The target is an acyl-CoA-binding protein-like sequence from the fish group Percomorphaceae, possibly one domain of a larger protein. Its binding site is a mostly helical surface where tyrosines and aliphatic side chains lie among positively charged residues.

Target sequence: MSCFQDLLNQQSEGAAESCHFHTAVMNESFEKAVEEVKNLKQRPGYGDLGEIYGLYKQATVGDVNIGRPSIFDLPGRGKWDSWERRKGLGKDEAKVAYVELVEDLKIKYGI

The starting design, a 64-residue minibinder: MTLEEKIEKNLADFKVALLWNSIKADMDGMSPEEYKRRSKEIVRETDRRLDEILEDAAREAAAQ

Predicted structure:
Amino acid sequence: MSCFQDLLNQQSEGAAESCHFHTAVMNESFEKAVEEVKNLKQRPGYGDLGEIYGLYKQATVGDVNIGRPSIFDLPGRGKWDSWERRKGLGKDEAKVAYVELVEDLKIKYGI
Amino acid sequence: MTLEEKIEKNLADFKVALLWNSIKADMDGMSPEEYKRRSKEIVRETDRRLDEILEDAAREAAAQ
Repeated sequence: MSCFQDLLNQQSEGAAESCHFHTAVMNESFEKAVEEVKNLKQRPGYGDLGEIYGLYKQATVGDVNIGRPSIFDLPGRGKWDSWERRKGLGKDEAKVAYVELVEDLKIKYGI
Repeated sequence: MTLEEKIEKNLADFKVALLWNSIKADMDGMSPEEYKRRSKEIVRETDRRLDEILEDAAREAAAQ
């Protein structure tokens, strides 16, 4: 149940305060993960790069909102395809998934 | 690894490095000039590694 739904139900002032705290903690964790992924000891492999980009764009922008790049922009197409695969995932859900992904990558590639 | 496999790995590593640089450029809001500069460095590193691969192969052939 989202923090927004709890606020609409007007169950308590404590629910509103808890919702703001959890949102702030999640945003801080997401921002930390964005920095950490850039400091891995080894460069991630191709598949992991797709996961990093797709979840990042879904978390920060939401559903893909541009057309697929030209076939002659191969890095751009790979990035777009990775983002498009995440279509429909909510921004908060994408932030959670991104943080979890980066924790796994820190184990796999070292930090 | 064979000589051909070393060359192919160097190319694969080059493609991954370019993709990662492009992703970081989006995440950091990198200027087009900085992106081009980093991409050129990736090219130089790839060329240097290819030279090393070919030099090693030449030394092995000469030692036979």

The binder's first helix lay across the target's Tyr46, Leu49, Tyr53 and Tyr56, and also reached its Lys38, Arg43 and Lys79. Each design below changed one or two binder residues in the best design so far and was compared with it. All structures and outcomes here were computed, and none was measured in a laboratory.

## Design 1: position 24

Swapping lysine 24 to tyrosine made a much poorer predicted binder. Both side chains reached from the first helix to the target's Lys38, but binder Trp20 lost contact with target Pro44. That small change does not readily explain so large a drop.

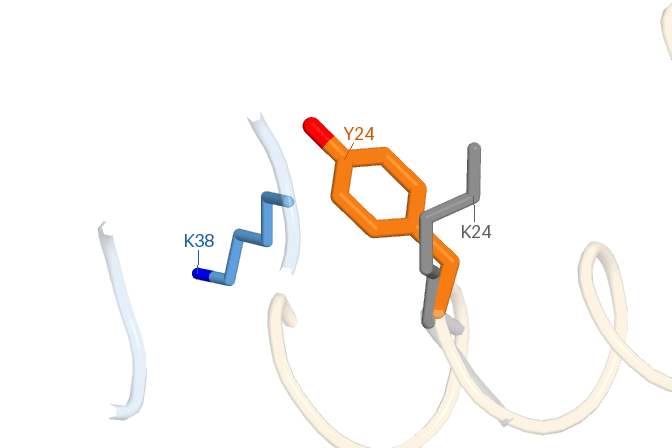
Lysine 24 to tyrosine beside target Lys38, with the old side chain gray, the new one orange and the target blue. Throughout, dashed lines are the polar contacts of just the one model drawn; the text follows the consensus of the predictions, so the two can differ.

## Design 2: position 22

Serine 22 to methionine came out behind in the prediction. This first-helix serine had hydrogen-bonded to target Lys79, whereas methionine rested against Lys79 and Pro75. Binder Met27 gained a backbone hydrogen bond to target Tyr56, but binder Asp26 lost its hydrogen bond to target Tyr53, perhaps displaced by the added bulk.

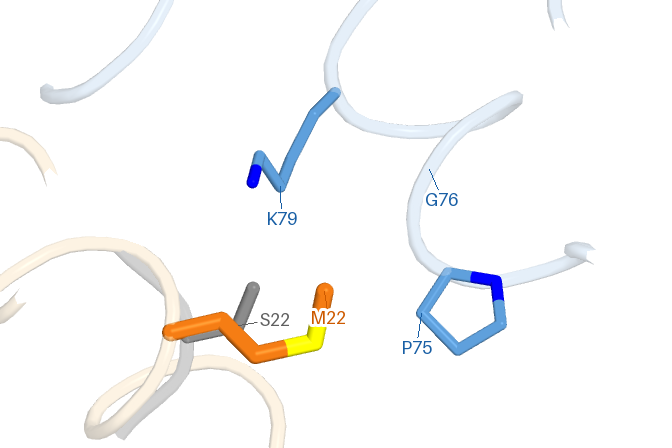
Serine 22 to methionine, with target Pro75, Gly76 and Lys79.

## Design 3: position 22

Serine 22 to alanine gave a better predicted binder and was carried forward. Alanine touched target Lys79 without serine's hydrogen bond. Binder Leu19 shifted from target Lys79 to Gly78, while binder Trp20 and Lys24 let go of target Pro44 and Lys38, respectively. Alanine is small and favors helices, which may have outweighed those losses.

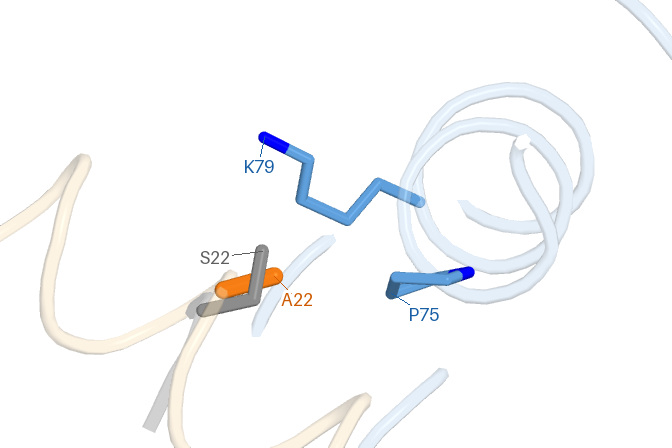
Serine 22 to alanine beside target Pro75 and Lys79.

## Design 4: positions 26 and 35

Aspartate 26 to phenylalanine, together with tyrosine 35 to arginine, was predicted to be very harmful. The binder could no longer be placed reliably on the target. Its Asp26 had hydrogen-bonded to target Tyr53 and formed a salt bridge with Lys79, neither of which a phenyl ring can do. Tyr35, on the binder's second helix, had only grazed target Pro75, making position 26 the likelier cause, though the pair cannot prove it.

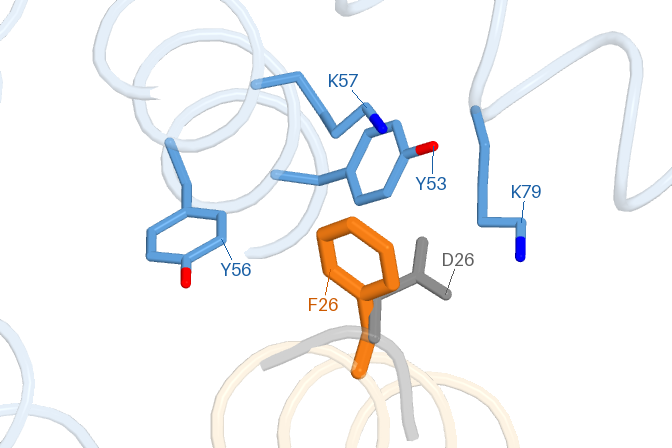
Aspartate 26 to phenylalanine among target Tyr53, Tyr56, Lys57 and Lys79.

## Design 5: position 36

Lysine 36 to glutamine was predicted to be harmless, but brought no gain and was not kept. Neither residue made lasting contact with the target from this spot on the second helix, which probably explains why the charge mattered so little.

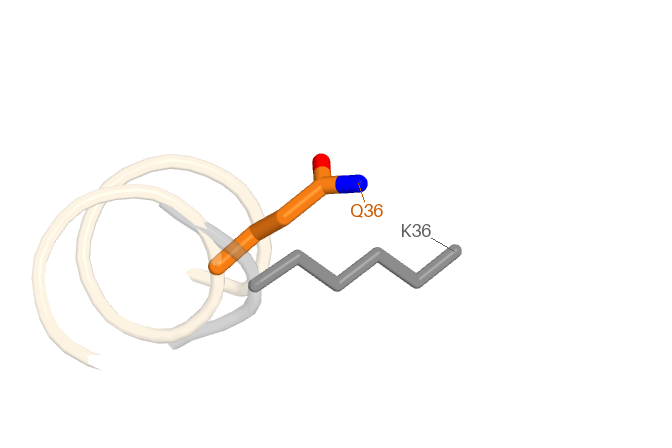
Lysine 36 to glutamine, with no target residue near enough to show.

## Design 6: positions 28 and 35

Changing aspartate 28 to glutamate and tyrosine 35 to glutamine was expected to reduce affinity sharply. Glutamate still touched target Lys38 but lost aspartate's salt bridge to it, and glutamine gave up the faint contact with target Pro75. Binder Trp20 regained target Pro44, while binder Leu19 lost target Gly78. Glutamate's extra carbon may have misplaced the charge, although either swap could have contributed.

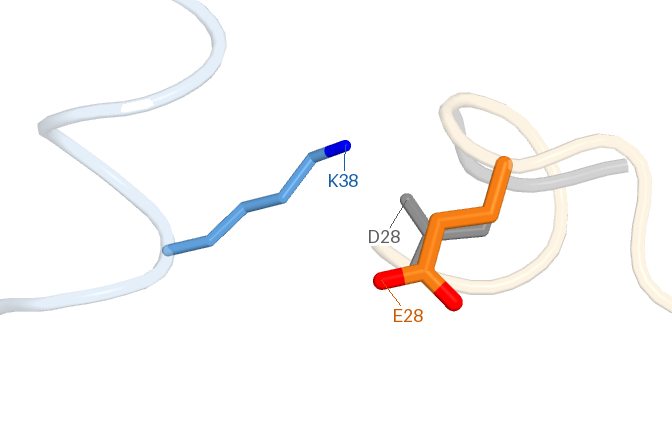
Aspartate 28 to glutamate beside target Lys38.

## Design 7: positions 15 and 28

Lysine 15 to leucine, paired with aspartate 28 to glutamate, made a poorer predicted binder. Leucine lost the lysine's contact with target Tyr46, and glutamate again formed no salt bridge to target Lys38. Elsewhere the first helix gained contacts at the target's Arg43 and Pro44 but shed others at Tyr46, Gly78 and Lys79. The twice-lost bridge suggests that length matters as well as charge, though the glutamate was never tried alone.

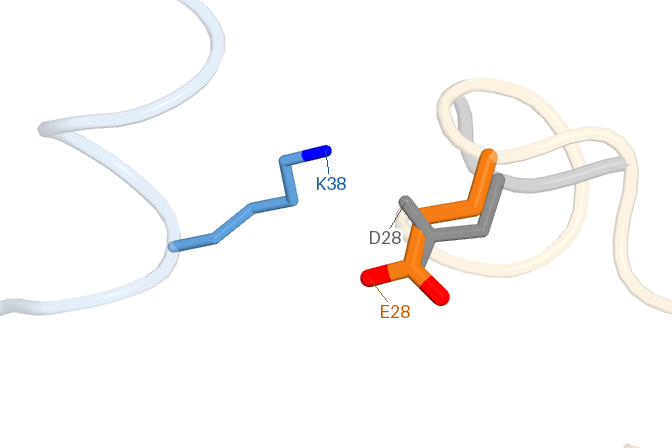
Aspartate 28 to glutamate, shown with target Lys38.

## Design 8: positions 23 and 27

Isoleucine 23 to valine with methionine 27 to aspartate came out far behind in the prediction, leaving no trustworthy model of the complex. Binder Ile23 had nestled against target Leu49, Tyr53 and Lys79, and binder Met27 against target Val34, Lys38 and Tyr56. Trimming one hydrophobic side chain and charging the other could both have spoiled this packing.

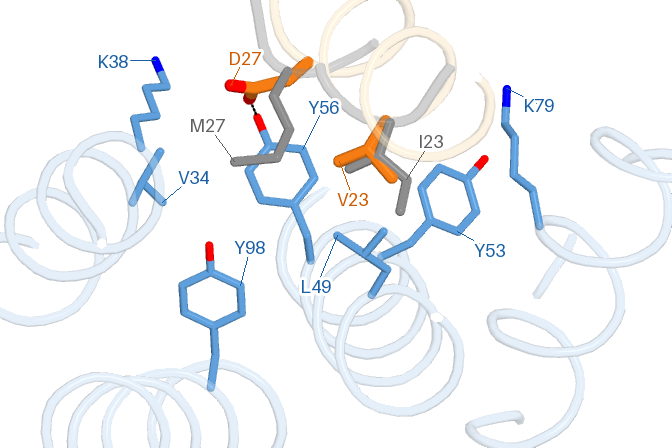
Isoleucine 23 to valine and methionine 27 to aspartate, with target residues including Val34, Leu49, Tyr53 and Tyr56.

## Design 9: position 18

Leucine 18 to glutamate was predicted to be harmful. Leucine had leaned from the first helix onto target Pro75, which glutamate only brushed, and binder Leu19 lost target Gly78. Proline's nonpolar ring probably suits a hydrocarbon neighbor better than a charged one.

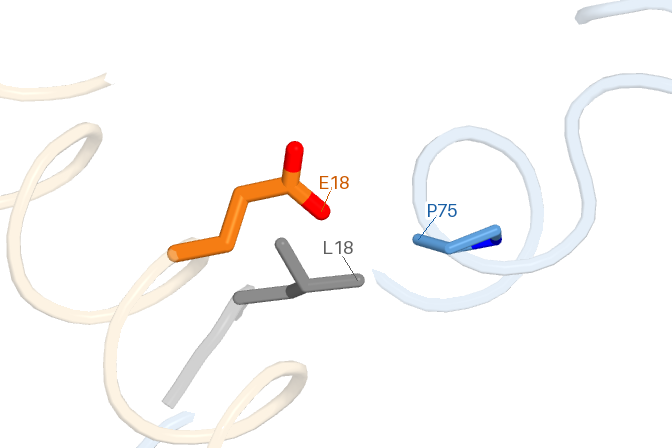
Leucine 18 to glutamate beside target Pro75.

## Design 10: position 26

Aspartate 26 to tyrosine gave a far poorer predicted binder, whose position on the target was uncertain. This time the aspartate was replaced on its own. Its compact, negative side chain had engaged both Tyr53 and Lys79 of the target, and a bulky neutral ring apparently could not stand in, even with a hydroxyl group.

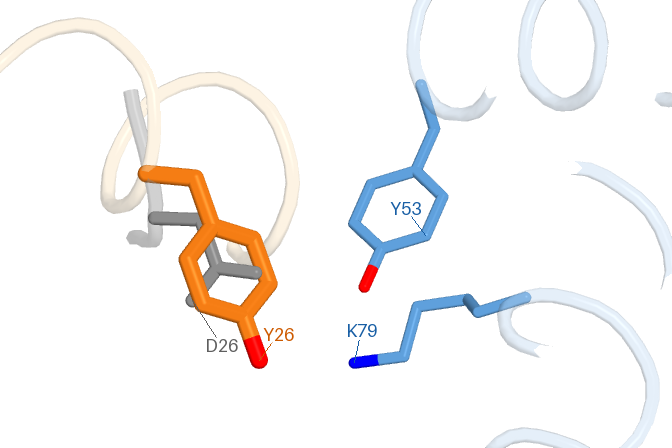
Aspartate 26 to tyrosine, with target Tyr53 and Lys79.

## Design 11: positions 20 and 26

Tryptophan 20 to leucine plus aspartate 26 to glutamine was expected to reduce affinity greatly, and no dependable bound structure emerged. The binder's broad tryptophan ring had spanned target Lys38, Arg43 and Leu49, a reach leucine would struggle to match. Glutamine also removed the charge that paired with target Lys79, so either swap might account for the result.

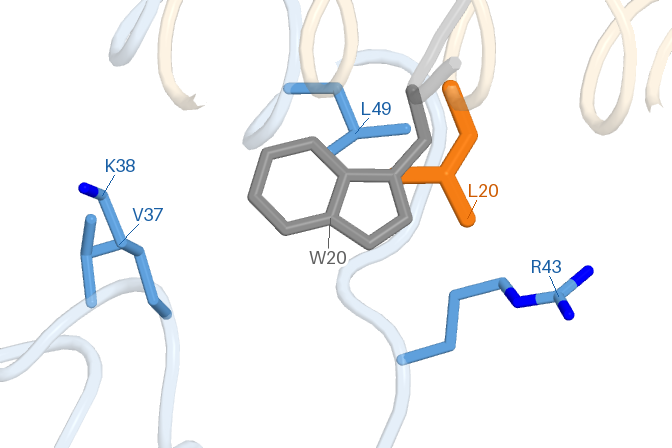
Tryptophan 20 to leucine among target Val37, Lys38, Arg43 and Leu49.

## Design 12: position 22

Alanine 22 to glutamate fell far behind in the prediction. It formed a new salt bridge with target Lys79, and the binder added contacts with target Arg43, Pro44 and Ile52. However, binder Leu19 and Ile23 lost target Gly78 and Lys79, respectively, and binder Asp26 lost its hydrogen bond to target Tyr53. As with methionine, a longer side chain here seems to have disturbed its neighbors.

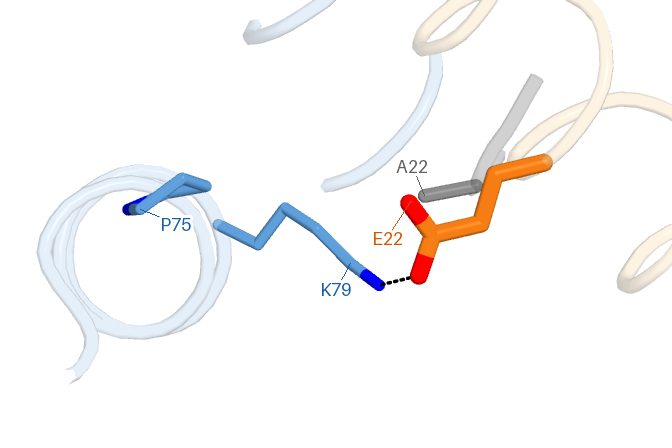
Alanine 22 to glutamate beside target Pro75 and Lys79.

## Design 13: position 24

Lysine 24 to arginine was expected to enhance affinity, and it joined Ala22 in the best design so far. Lysine had no longer been making stable contact, whereas arginine lay against target Lys38. Binder Asp28 stopped packing against that residue but kept its salt bridge. Since the swap preserved the positive charge, arginine's longer reach and flat tip are plausible reasons for the gain.

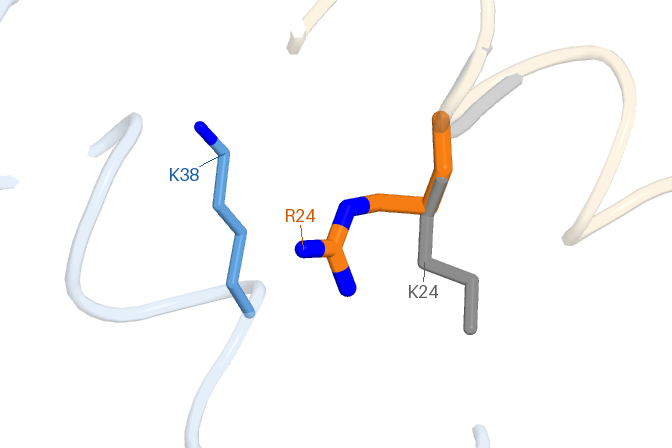
Lysine 24 to arginine beside target Lys38.

## Design 14: position 23

Isoleucine 23 to methionine was predicted to be strongly harmful. Both residues touched target Leu49, Tyr53 and Lys79, so the contacts alone offer no explanation. Branched isoleucine may fill this space more snugly than a long, flexible methionine.

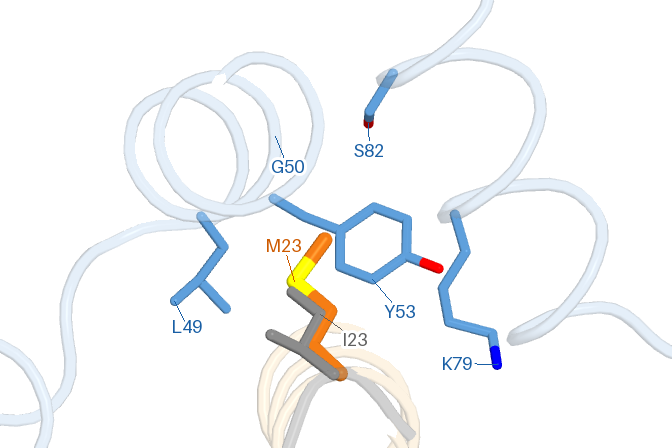
Isoleucine 23 to methionine, with target residues including Leu49, Tyr53 and Lys79.

## Design 15: positions 2 and 16

Threonine 2 to serine and valine 16 to alanine came out ahead in the prediction, and both were carried forward. Position 2, in a loop, had no lasting target contact before or after. On the first helix, valine had pressed against target Arg43 and Tyr46, while alanine only skimmed these, Pro44 and Leu49. Binder Asp13 regained a backbone hydrogen bond to target Arg43. The smaller residue may have let the helix settle, but neither swap was tested separately.

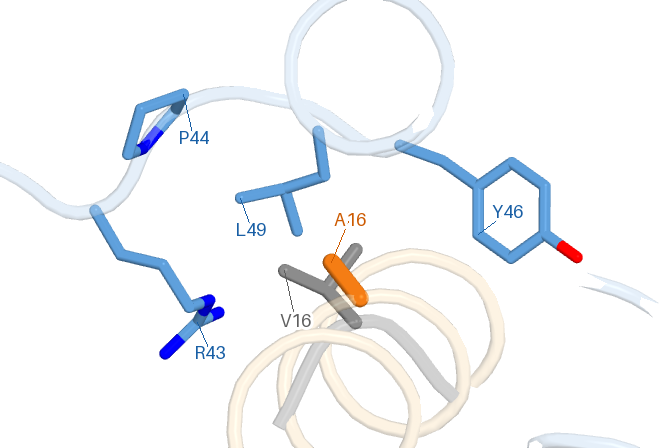
Valine 16 to alanine among target Arg43, Pro44, Tyr46 and Leu49.

## Design 16: positions 19 and 26

Leucine 19 to glutamine combined with aspartate 26 to glutamine made a much poorer predicted binder, with no reliable placement on the target. Leucine had sat against target Tyr46, Leu49, Gly78 and Lys79. Putting a polar amide on that largely nonpolar patch may have been costly, but its effect cannot be separated from losing the aspartate's charge.

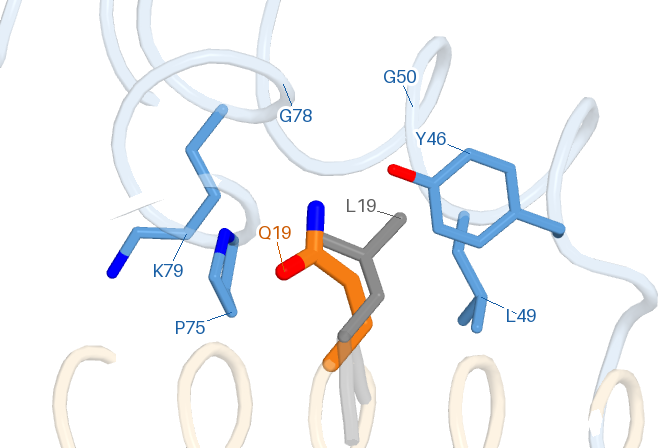
Leucine 19 to glutamine, with target residues including Tyr46, Leu49, Gly78 and Lys79.

## Design 17: positions 15 and 23

Swapping lysine 15 to phenylalanine and isoleucine 23 to tryptophan was expected to reduce affinity severely, and left the bound arrangement unresolved. Lysine had rested on target Tyr46, and isoleucine among target Leu49, Tyr53 and Lys79. Tryptophan may be too large for a spot that did not even suit methionine, though the phenylalanine could share the blame.

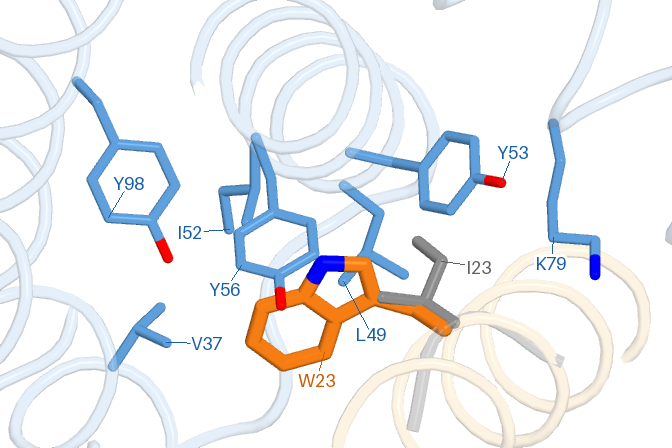
Isoleucine 23 to tryptophan, with target residues including Leu49, Ile52, Tyr53 and Lys79.

## Design 18: positions 22 and 24

Alanine 22 to glutamate with arginine 24 to glutamine was predicted to be very harmful. Glutamate again formed a salt bridge to target Lys79, with the same losses at binder Leu19, Ile23 and Asp26 as in design 12. Glutamine also dropped arginine's contact with target Lys38. Because the glutamate had been so damaging alone, the glutamine's share is unclear.

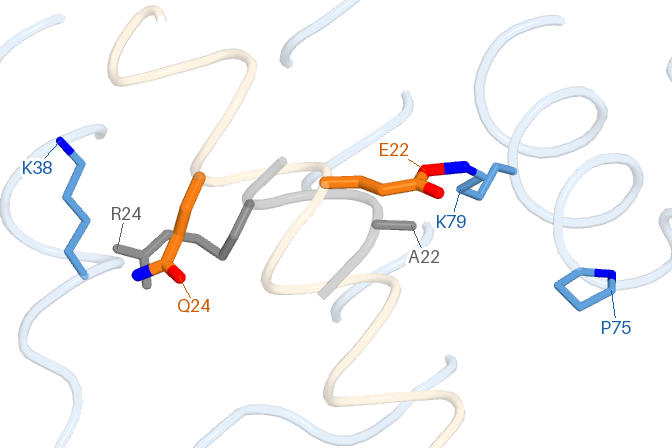
Alanine 22 to glutamate and arginine 24 to glutamine, with target Lys38, Pro75 and Lys79.

## Design 19: position 19

Leucine 19 to phenylalanine came out about level in the prediction, so leucine stayed. The ring kept the contacts with target Tyr46, Leu49, Gly78 and Lys79 and added Gly50, while binder Lys15 lost target Tyr46. This patch appears to accept a larger hydrophobic residue without rewarding it.

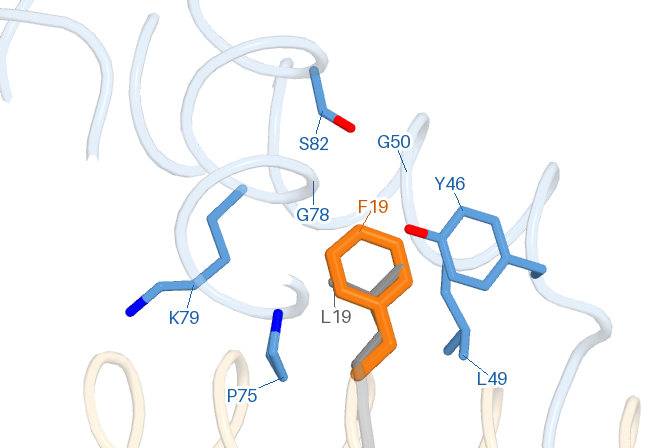
Leucine 19 to phenylalanine, with target residues including Tyr46, Leu49, Gly50 and Lys79.

## What this target wants

The best overall was design 15, a far better predicted binder than the start, with a confidently modelled interface. It combined threonine 2 to serine, valine 16 to alanine, serine 22 to alanine and lysine 24 to arginine.

Final sequence: MSLEEKIEKNLADFKAALLWNAIRADMDGMSPEEYKRRSKEIVRETDRRLDEILEDAAREAAAQ

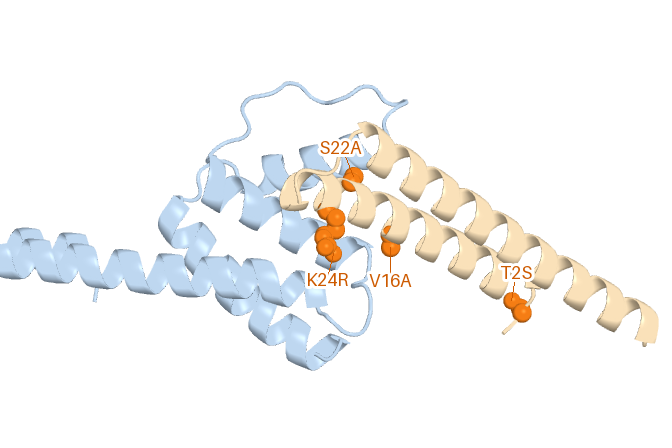
The whole final complex, with the target pale blue, the binder pale orange and side chains that differ from the start as orange spheres.

The predictions favor a helix that presents a hydrophobic face, made of binder Leu19, Trp20, Ile23 and Met27, to the target's Tyr46, Leu49, Tyr53 and Tyr56. Shape seems to matter most at position 23, where isoleucine was strongly preferred to methionine, while position 19 accepted leucine or phenylalanine. Support for Trp20 and Met27 is less direct, since they were changed only in pairs.

Around that face, the predictions favor aspartate at binder position 26 to engage target Tyr53 and Lys79, and every design lacking it fell far behind. Beside target Lys38, they favor arginine at position 24 and probably aspartate at 28. Alanine suits position 22 and possibly 16, and leucine suits 18 better than glutamate does.

They disfavor long side chains at binder position 22, tyrosine at 24, aromatic rings at 26 and, more tentatively, polar residues within the hydrophobic face. Even a new salt bridge to target Lys79 was predicted to be a poor trade when the neighboring packing and the hydrogen bond to target Tyr53 were lost along the way.